# An antibody Fv against a PepSY domain-containing protein

The target, a PepSY domain-containing protein from Alphaproteobacteria: MRKFALIALMAFATPALAEDVTMDSILGTTMQEVQASLTAMGYEVRKAEMEDGMIEVYFVRDGKMGEVYVNPQTGVVTKLELKS

The starting Fv, numbered sequentially along each chain: VH: EVKLHQSGAELVNPGASVKISCKAPGYNFTYTYIEWVKQRPGHGLEWIGEINTFYGSTNYNEKFKDKATFTADTSSNTAYMQLSSLTSDDSAVYYCAKGIFRYWGQGTTVTVSS VL: DIELTQSPSSMYASLGERVTITCKASQDIIGFLNWFQQKPGKSPKTLIYHSSNLADGVPSRFSGSGSGQDYSLIISSLEFEDMGIYYCLQEYSIPYTFGGGTKLELK

Co-folded model of the target and the binder:
Amino acid sequence: MRKFALIALMAFATPALAEDVTMDSILGTTMQEVQASLTAMGYEVRKAEMEDGMIEVYFVRDGKMGEVYVNPQTGVVTKLELKS
Amino acid sequence: EVKLHQSGAELVNPGASVKISCKAPGYNFTYTYIEWVKQRPGHGLEWIGEINTFYGSTNYNEKFKDKATFTADTSSNTAYMQLSSLTSDDSAVYYCAKGIFRYWGQGTTVTVSS
Amino acid sequence: DIELTQSPSSMYASLGERVTITCKASQDIIGFLNWFQQKPGKSPKTLIYHSSNLADGVPSRFSGSGSGQDYSLIISSLEFEDMGIYYCLQEYSIPYTFGGGTKLELK
Repeated sequence: MRKFALIALMAFATPALAEDVTMDSILGTTMQEVQASLTAMGYEVRKAEMEDGMIEVYFVRDGKMGEVYVNPQTGVVTKLELKS
Repeated sequence: EVKLHQSGAELVNPGASVKISCKAPGYNFTYTYIEWVKQRPGHGLEWIGEINTFYGSTNYNEKFKDKATFTADTSSNTAYMQLSSLTSDDSAVYYCAKGIFRYWGQGTTVTVSS
Repeated sequence: DIELTQSPSSMYASLGERVTITCKASQDIIGFLNWFQQKPGKSPKTLIYHSSNLADGVPSRFSGSGSGQDYSLIISSLEFEDMGIYYCLQEYSIPYTFGGGTKLELK
């Protein structure tokens, strides 16, 4: 009696996708890129707008809100506030 | 400093429509939310809804979905709220606000004659 | 809809007194709670956004705190110019909703 064995090609756990946004983060230069970067880090984007020439995004993760400002010329975080 | 300027007071007949404008400085209008708020004595503050000025997408409070219509014109940096089929219950002060309610307009008084 | 219950609905306080106004949400709003001051005949003025952030140009005697369902606005030492009506607003879920207001009068 032949048994067909499906060989699992991967036995590795996927690396944790959640990472912390920091003042050193580079998130992107457009609204779409910045929101996508935060989503990829495990944040839920709540609201995003242009404020005084910066990309400003409000987000939530693990029941905690945060706010980030990003320079659209460089993609660099210029302000970060995380609620504890 | 961002300042929101609203159109002047309106005295209108029942059944008519009115259109209120809300103008912001140009660079702060291109991608934001304009919030609309109603205030009557004895009824406090009520959120009417919002418009995203870049996408033109809207969220209406269900209470006002058949009363209010929002538009935005990025070429003039102006958002608009039209109120239709006016009744005495629509007599109020109407405010616009920007973003997370960070900045407020001066208010527009609408009086529906009886 | 998320209900916001402000307490007290009105109060008298003396100059220099510490004043606390509370806002209780009907569910967890994760700090998406704003505070406004309105003086007679004027538009609302933003004092605190997202629970604890002091808005530009607002005196440092104003502060906000809270999390979950329970939020407070604090005036550390009451000034004459602080008389008016204070409102909270939740910006967590549409429709956004305001508290009923707290009228602050000089004793």

All structures and binding outcomes here were predicted by computation, not measured.

## Heavy N28Y + light E91Y

Heavy Asn28 grazed target Glu51 and Asp52, while light Glu91 formed a salt bridge with target Lys47. The candidate was predicted to bind far less tightly than the starting design, which remained the template, the best design so far. No reliable pose emerged; losing the charge pair was a plausible cause.

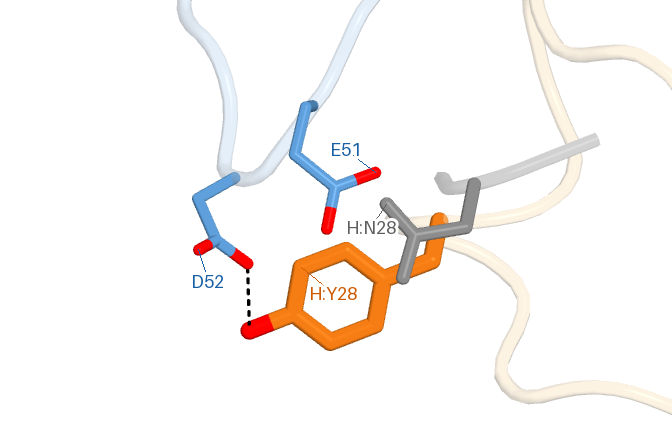
Heavy N28Y near target Glu51 and Asp52, with the old side chain gray, the new one orange and target residues blue. Each close-up shows one of several predicted models, with close polar atoms joined by dashes; some don't hold up in repeat predictions, and the text doesn't count them.

## Heavy Y31N + Y103F

Heavy Tyr31 lay against target Met31 and Met50, sharing a backbone hydrogen bond with the latter; heavy Tyr103 hydrogen-bonded to target Glu51. The modeled interaction lost strength against the template. Its geometry was uncertain, but phenylalanine lacked the hydroxyl that had probably engaged Glu51.

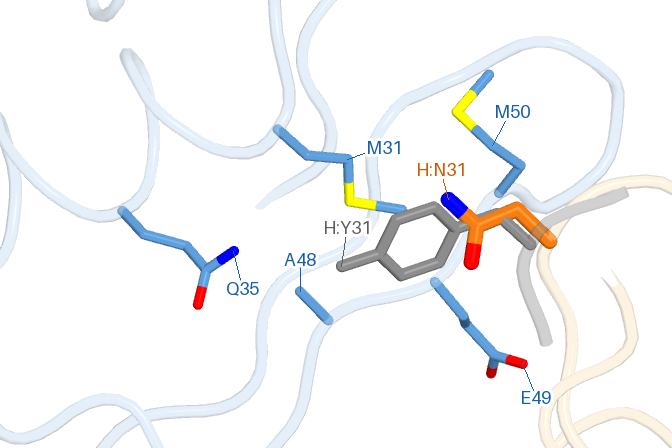
Heavy Y31N near target Met31 and Met50.

## Heavy Y31L + Y103F + light Y92F

The same two heavy tyrosines changed along with light Tyr92, which rested on target Arg46 and made a backbone hydrogen bond to it. Predicted affinity fell sharply. With no dependable pose, the larger loss went unexplained.

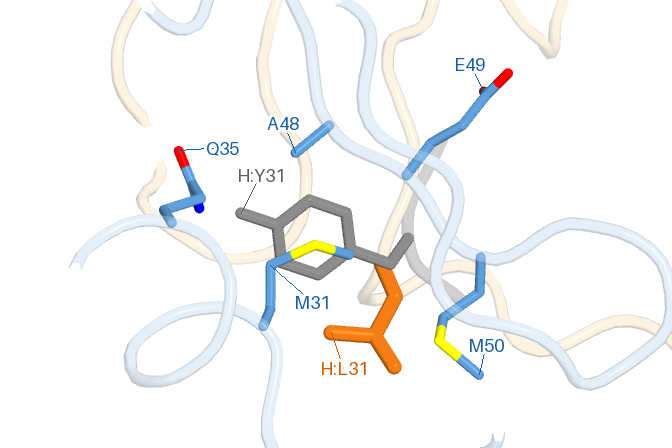
Heavy Y31L near target Met31 and Met50.

## Light I30V + S52D + Y92W

Light Ile30 touched target Gly63 and Lys64, light Ser52 hydrogen-bonded to target Lys83, and light Tyr92 lay on target Arg46. Affinity was estimated to be higher, and this candidate became the template.

Light Asp52 formed a salt bridge with Lys83, despite nearby target Glu81. Light Trp92 kept the Arg46 contacts and reached target Val60, while light Val30 touched Val60 and Gly63. Charge pairing and broader nonpolar contact may both have contributed.

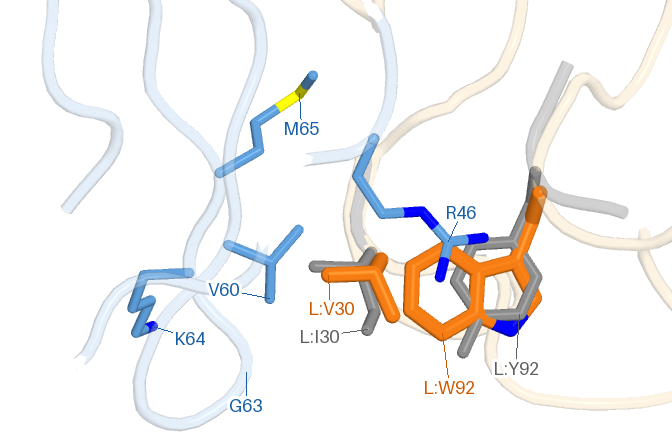
Light I30V + Y92W near target Arg46, Val60 and Gly63.

## Heavy R102W + light H50L

Heavy Arg102 paired with target Glu49 and Glu56, touched Glu51 and hydrogen-bonded to Tyr58. Light His50 packed against target Tyr58 and Met65, with a backbone hydrogen bond to Lys83. The changes seemed to hurt predicted binding badly. The complex could not be placed with confidence; tryptophan presumably could not replace a cation among glutamates.

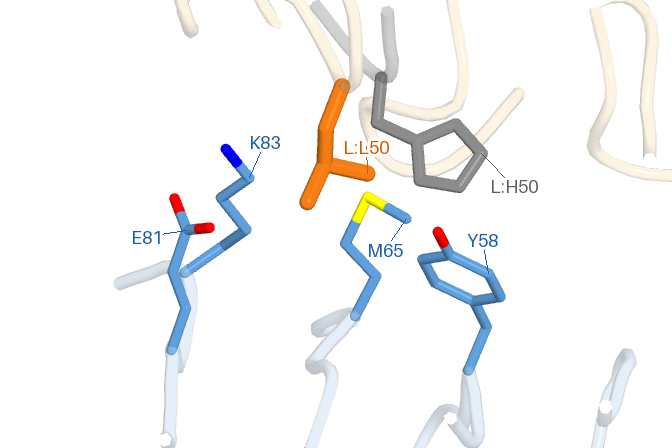
Light H50L near target Tyr58, Met65 and Lys83.

## Heavy Y27R + light V30T + F32L

Heavy Tyr27 brushed target Asp52, light Val30 touched target Val60 and Gly63, and light Phe32 covered target Arg46, Val60 and Met65. The candidate was expected to bind much less tightly than the template. No clear pose resulted, though a polar threonine and a smaller leucine may have covered this largely nonpolar patch poorly.

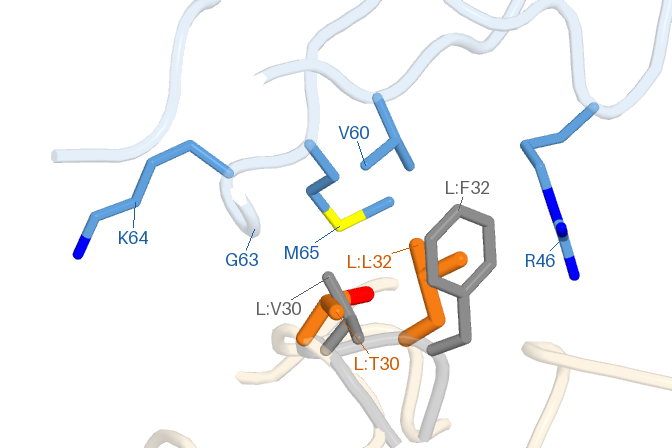
Light V30T + F32L near target Arg46, Val60 and Met65.

## Heavy Y33L + light H50Q

Heavy Tyr33 lay along target Lys47, and light His50 against target Tyr58 and Met65. The computed interaction weakened greatly and had no settled geometry. Both changes removed flat rings, whose packing may have been hard to reproduce.

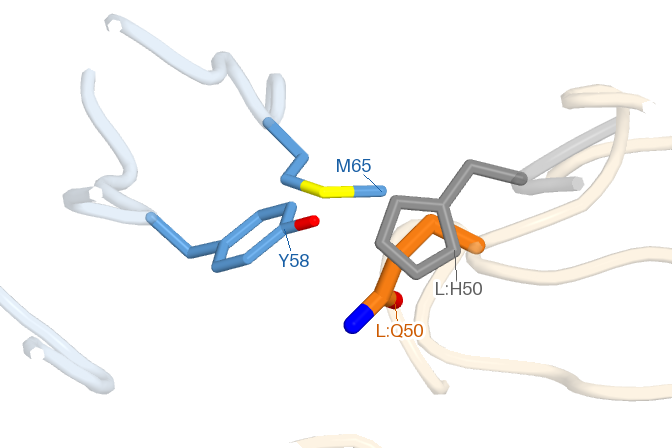
Light H50Q near target Tyr58 and Met65.

## Heavy Y27R + N28K + Y55L

Heavy Tyr27 and Asn28 skimmed target Asp52, the asparagine also brushing Met50; heavy Tyr55 hydrogen-bonded to target Gln32. Predicted affinity roughly matched that of the template, which was retained.

Heavy Arg27 formed salt bridges with target Glu51 and Asp52, while heavy Lys28 and Leu55 made no lasting contact. The new pairs may have been too exposed to add much, or were offset by the lost hydrogen bond.

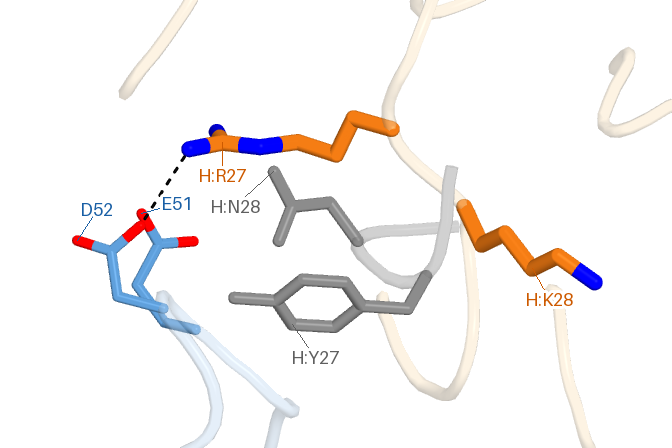
Heavy Y27R + N28K near target Glu51 and Asp52.

## Heavy T32V + N52Q

Heavy Thr32 hydrogen-bonded to target Glu49; heavy Asn52 had no stable target contact. The estimated affinity was higher than the template's, and both changes were carried forward.

Heavy Val32 only grazed target Glu49 and Met50, and heavy Gln52 remained unengaged. Elsewhere, heavy Tyr33 gained a backbone hydrogen bond to Glu49 and heavy Arg102 a hydrogen bond to target Tyr69, while heavy Tyr31 left target Ala48. The benefit may therefore have been indirect.

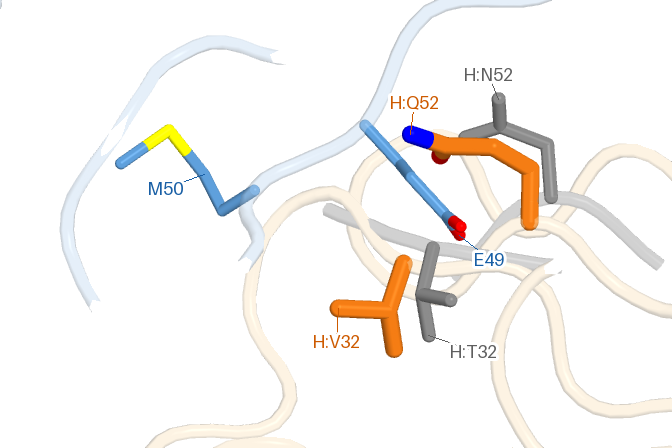
Heavy T32V + N52Q with target Glu49 and Met50.

## Heavy Y33F + G99Q + light E91A

Heavy Tyr33 engaged target Lys47 and Glu49, heavy Gly99 brushed Glu49, and light Glu91 paired with Lys47. These changes appeared to hurt predicted binding severely. No trustworthy pose was found. Removing the light Glu91 charge was again suspect, as was crowding where glycine had been.

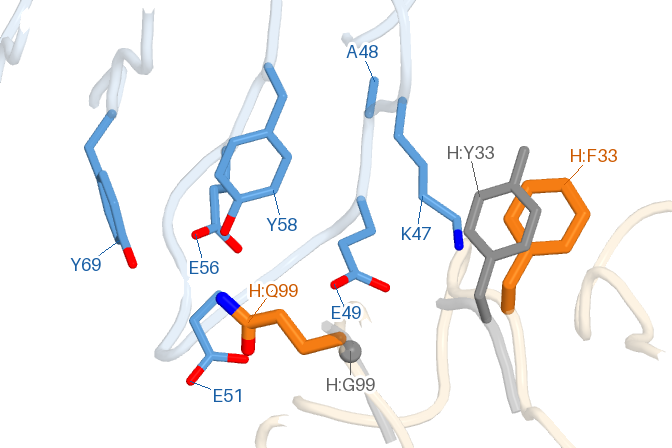
Heavy Y33F + G99Q near target Lys47, Glu49 and Tyr58.

## Heavy Y31F + light F32K + Y96R

Heavy Tyr31 touched target Met31 and Met50, light Phe32 covered target Arg46, Val60 and Met65, and light Tyr96 hydrogen-bonded to target Lys47. The candidate was predicted to bind far more weakly than the template. Its pose was unresolved, but new cations facing Arg46 and Lys47 would likely have been repelled.

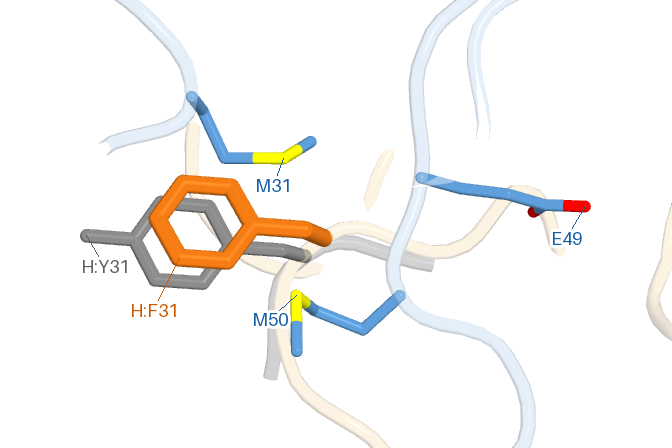
Heavy Y31F near target Met31 and Met50.

## Heavy Y33H + R102N + Y103M

Heavy Tyr33 contacted target Lys47 and Glu49. Heavy Arg102 paired with target Glu51 and Glu56 and hydrogen-bonded to Tyr58 and Tyr69; heavy Tyr103 also held Glu51. The modeled interaction lost much of its strength.

Heavy His33 kept its contacts and added a hydrogen bond to Glu49, but heavy Asn102 scarcely reached Glu51 and heavy Met103 disengaged. Light Tyr96 also released Lys47. Dismantling the CDR-H3 polar network probably outweighed any gain.

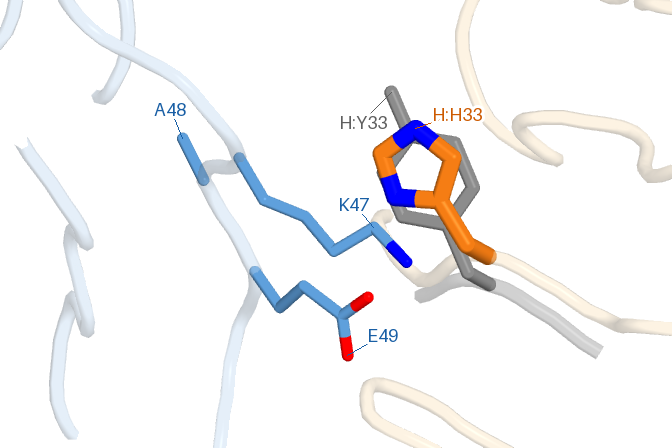
Heavy Y33H near target Lys47 and Glu49.

## Heavy Y55K + R102G + Y103N

Heavy Tyr55 had no persistent contact in this template, whereas heavy Arg102 and Tyr103 held the target surface around Glu51. Computed affinity dropped steeply. No convincing pose formed, consistent with a need for the long cation and its aromatic neighbor.

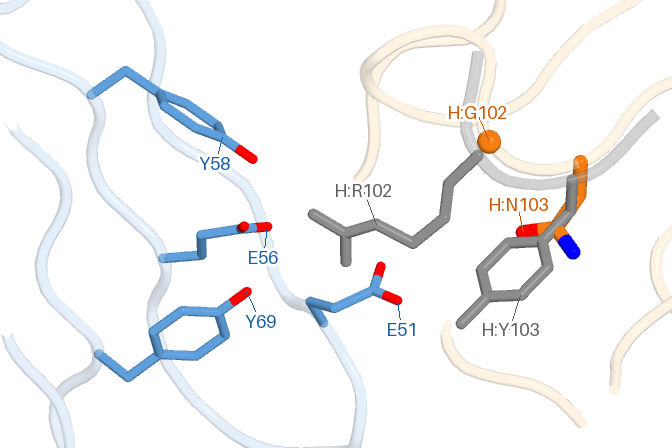
Heavy R102G + Y103N near target Glu51, Glu56, Tyr58 and Tyr69.

## Heavy I100A + light G31S + N53D

Heavy Ile100 rested on target Tyr58, light Gly31 grazed target Met65, and light Asn53 hydrogen-bonded to target Glu81 and Lys83. Affinity was estimated to exceed the template's, and this candidate replaced it.

Heavy Ala100 still touched Tyr58, light Ser31 packed against Met65, and light Val30 reached target Lys64. Light Asp53 formed a second salt bridge to Lys83. Together these gains apparently outweighed its proximity to target Glu67 and Glu81, and the loss of the bridge between heavy Arg102 and target Glu51.

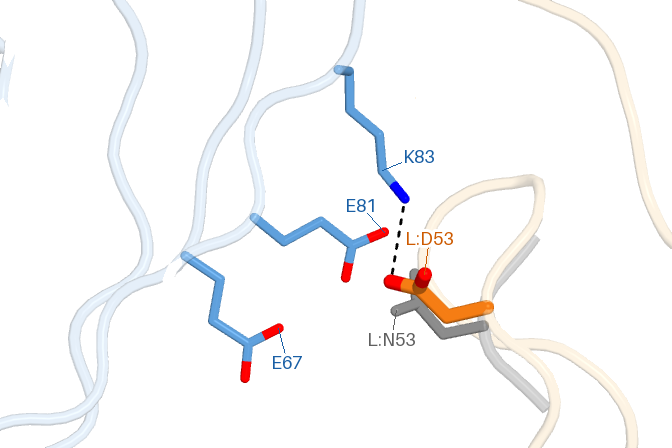
Light N53D near target Glu67, Glu81 and Lys83.

## Heavy Y31F + light D53Y + Y96T

Heavy Tyr31 lay on target Met31 and Met50, light Asp53 paired with target Lys83, and light Tyr96 hydrogen-bonded to target Lys47. The changes seemed to weaken predicted binding.

Heavy Phe31 preserved its contacts. Light Tyr53 traded the salt bridge for packing on target Glu67, Glu81 and Lys83, and light Thr96 lost Lys47. The weakened grip on both lysines was the likely cost.

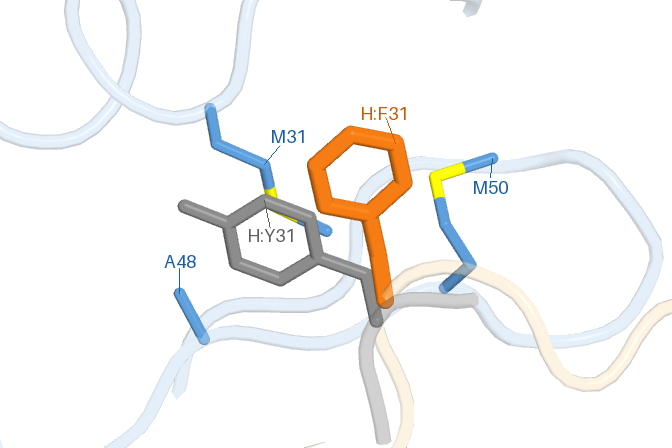
Heavy Y31F near target Met31 and Met50.

## Heavy Y31H + Y103K + light F32L

Heavy Tyr31 contacted the same methionines, heavy Tyr103 held target Glu51, and light Phe32 spanned target Arg46, Val60 and Met65. The candidate was expected to bind much less tightly than the template.

Heavy His31 kept its contacts, but heavy Lys103 found no partner despite its complementary charge, and light Leu32 reached only Met65. The two lost rings probably accounted for the decline.

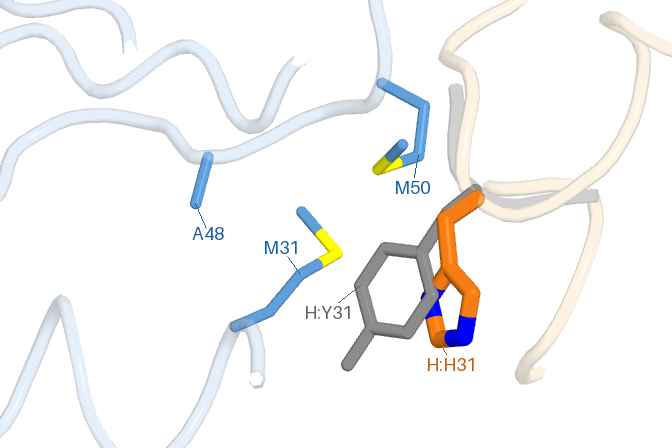
Heavy Y31H near target Met31 and Met50.

## Heavy Y31L + light S31F + Y96F

Heavy Tyr31 sat against target Met31 and Met50, light Ser31 touched target Met65, and light Tyr96 hydrogen-bonded to target Lys47. The predicted interaction became far weaker.

Heavy Leu31 retained its contacts, and light Phe31 spread across target Met65, Lys83 and Ser84. Light Phe96, lacking the hydroxyl, lost Lys47. That missing bond, or excess bulk at light position 31, could have been responsible.

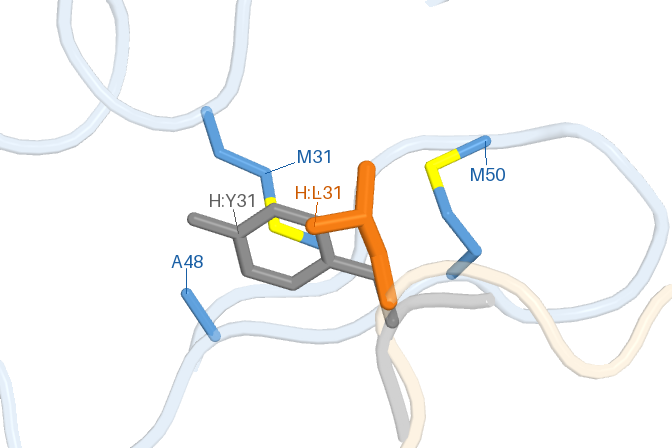
Heavy Y31L near target Met31 and Met50.

## Heavy Y31N + light I29V

Heavy Tyr31 made its usual contacts with target Met31 and Met50; light Ile29 had no steady target contact. Computed affinity stayed about level, and the template was kept.

Heavy Asn31 preserved the packing and backbone bond, and light Val29 stayed unengaged. Heavy Arg102 regained its bridge to target Glu51, and light Phe32 reached target Tyr58. This tolerance suggested that Y103F had caused the earlier loss with heavy Y31N, although the templates differed.

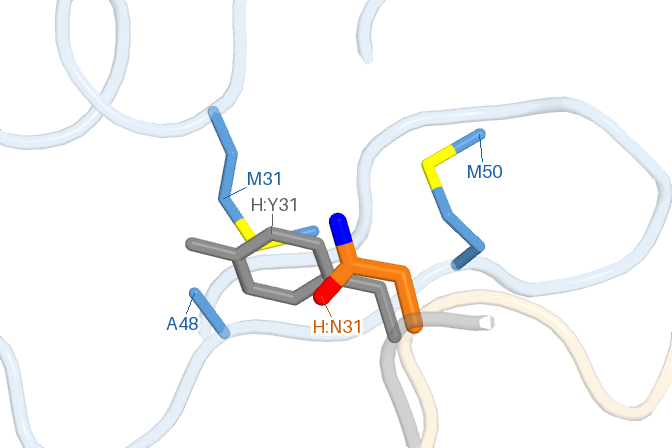
Heavy Y31N near target Met31 and Met50.

## What the target favored

The best design combined heavy T32V + N52Q + I100A with light I30V + G31S + S52D + N53D + Y92W, and was predicted to bind far more tightly than the start, with a confidently modeled interface.

Its sequence: VH: EVKLHQSGAELVNPGASVKISCKAPGYNFTYVYIEWVKQRPGHGLEWIGEIQTFYGSTNYNEKFKDKATFTADTSSNTAYMQLSSLTSDDSAVYYCAKGAFRYWGQGTTVTVSS VL: DIELTQSPSSMYASLGERVTITCKASQDIVSFLNWFQQKPGKSPKTLIYHSDDLADGVPSRFSGSGSGQDYSLIISSLEFEDMGIYYCLQEWSIPYTFGGGTKLELK

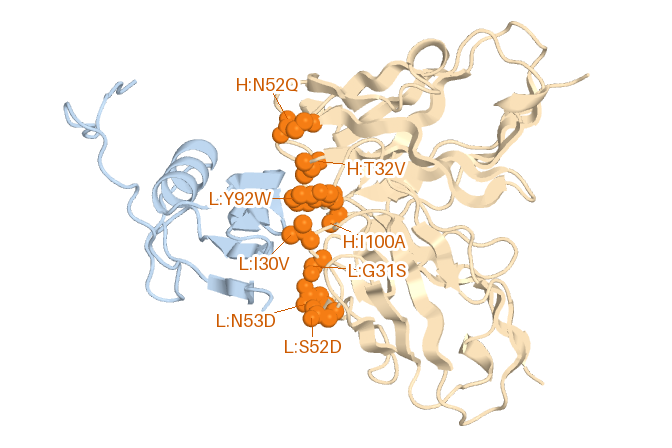
The final complex, with the target pale blue, the binder pale orange and side chains differing from the start as orange spheres.

The predictions favored complementary charges at three sites. Target Lys47 was held by heavy Glu35, heavy Glu50 and light Glu91, with packing from heavy Tyr33 and a hydrogen bond from light Tyr96. Target Lys83 suited aspartates at light positions 52 and 53, despite neighboring glutamates. Target Glu51 and Glu56 were met by heavy Lys98 and Arg102 respectively, with heavy Tyr103 also bonding to Glu51.

The surface formed by target Arg46, Tyr58, Val60 and Met65 favored rings at light Phe32, His50 and Trp92, alongside small residues at light positions 30 and 31 and heavy position 100. Heavy position 31 appeared permissive, since its hydrogen bond to target Met50 used the backbone.

Although no change was tested alone, the predictions argued against removing the charge of light Glu91 or heavy Arg102, the hydroxyl of light Tyr96 or heavy Tyr103, or the rings of light Phe32 and His50, and against placing cations opposite target Arg46 and Lys47.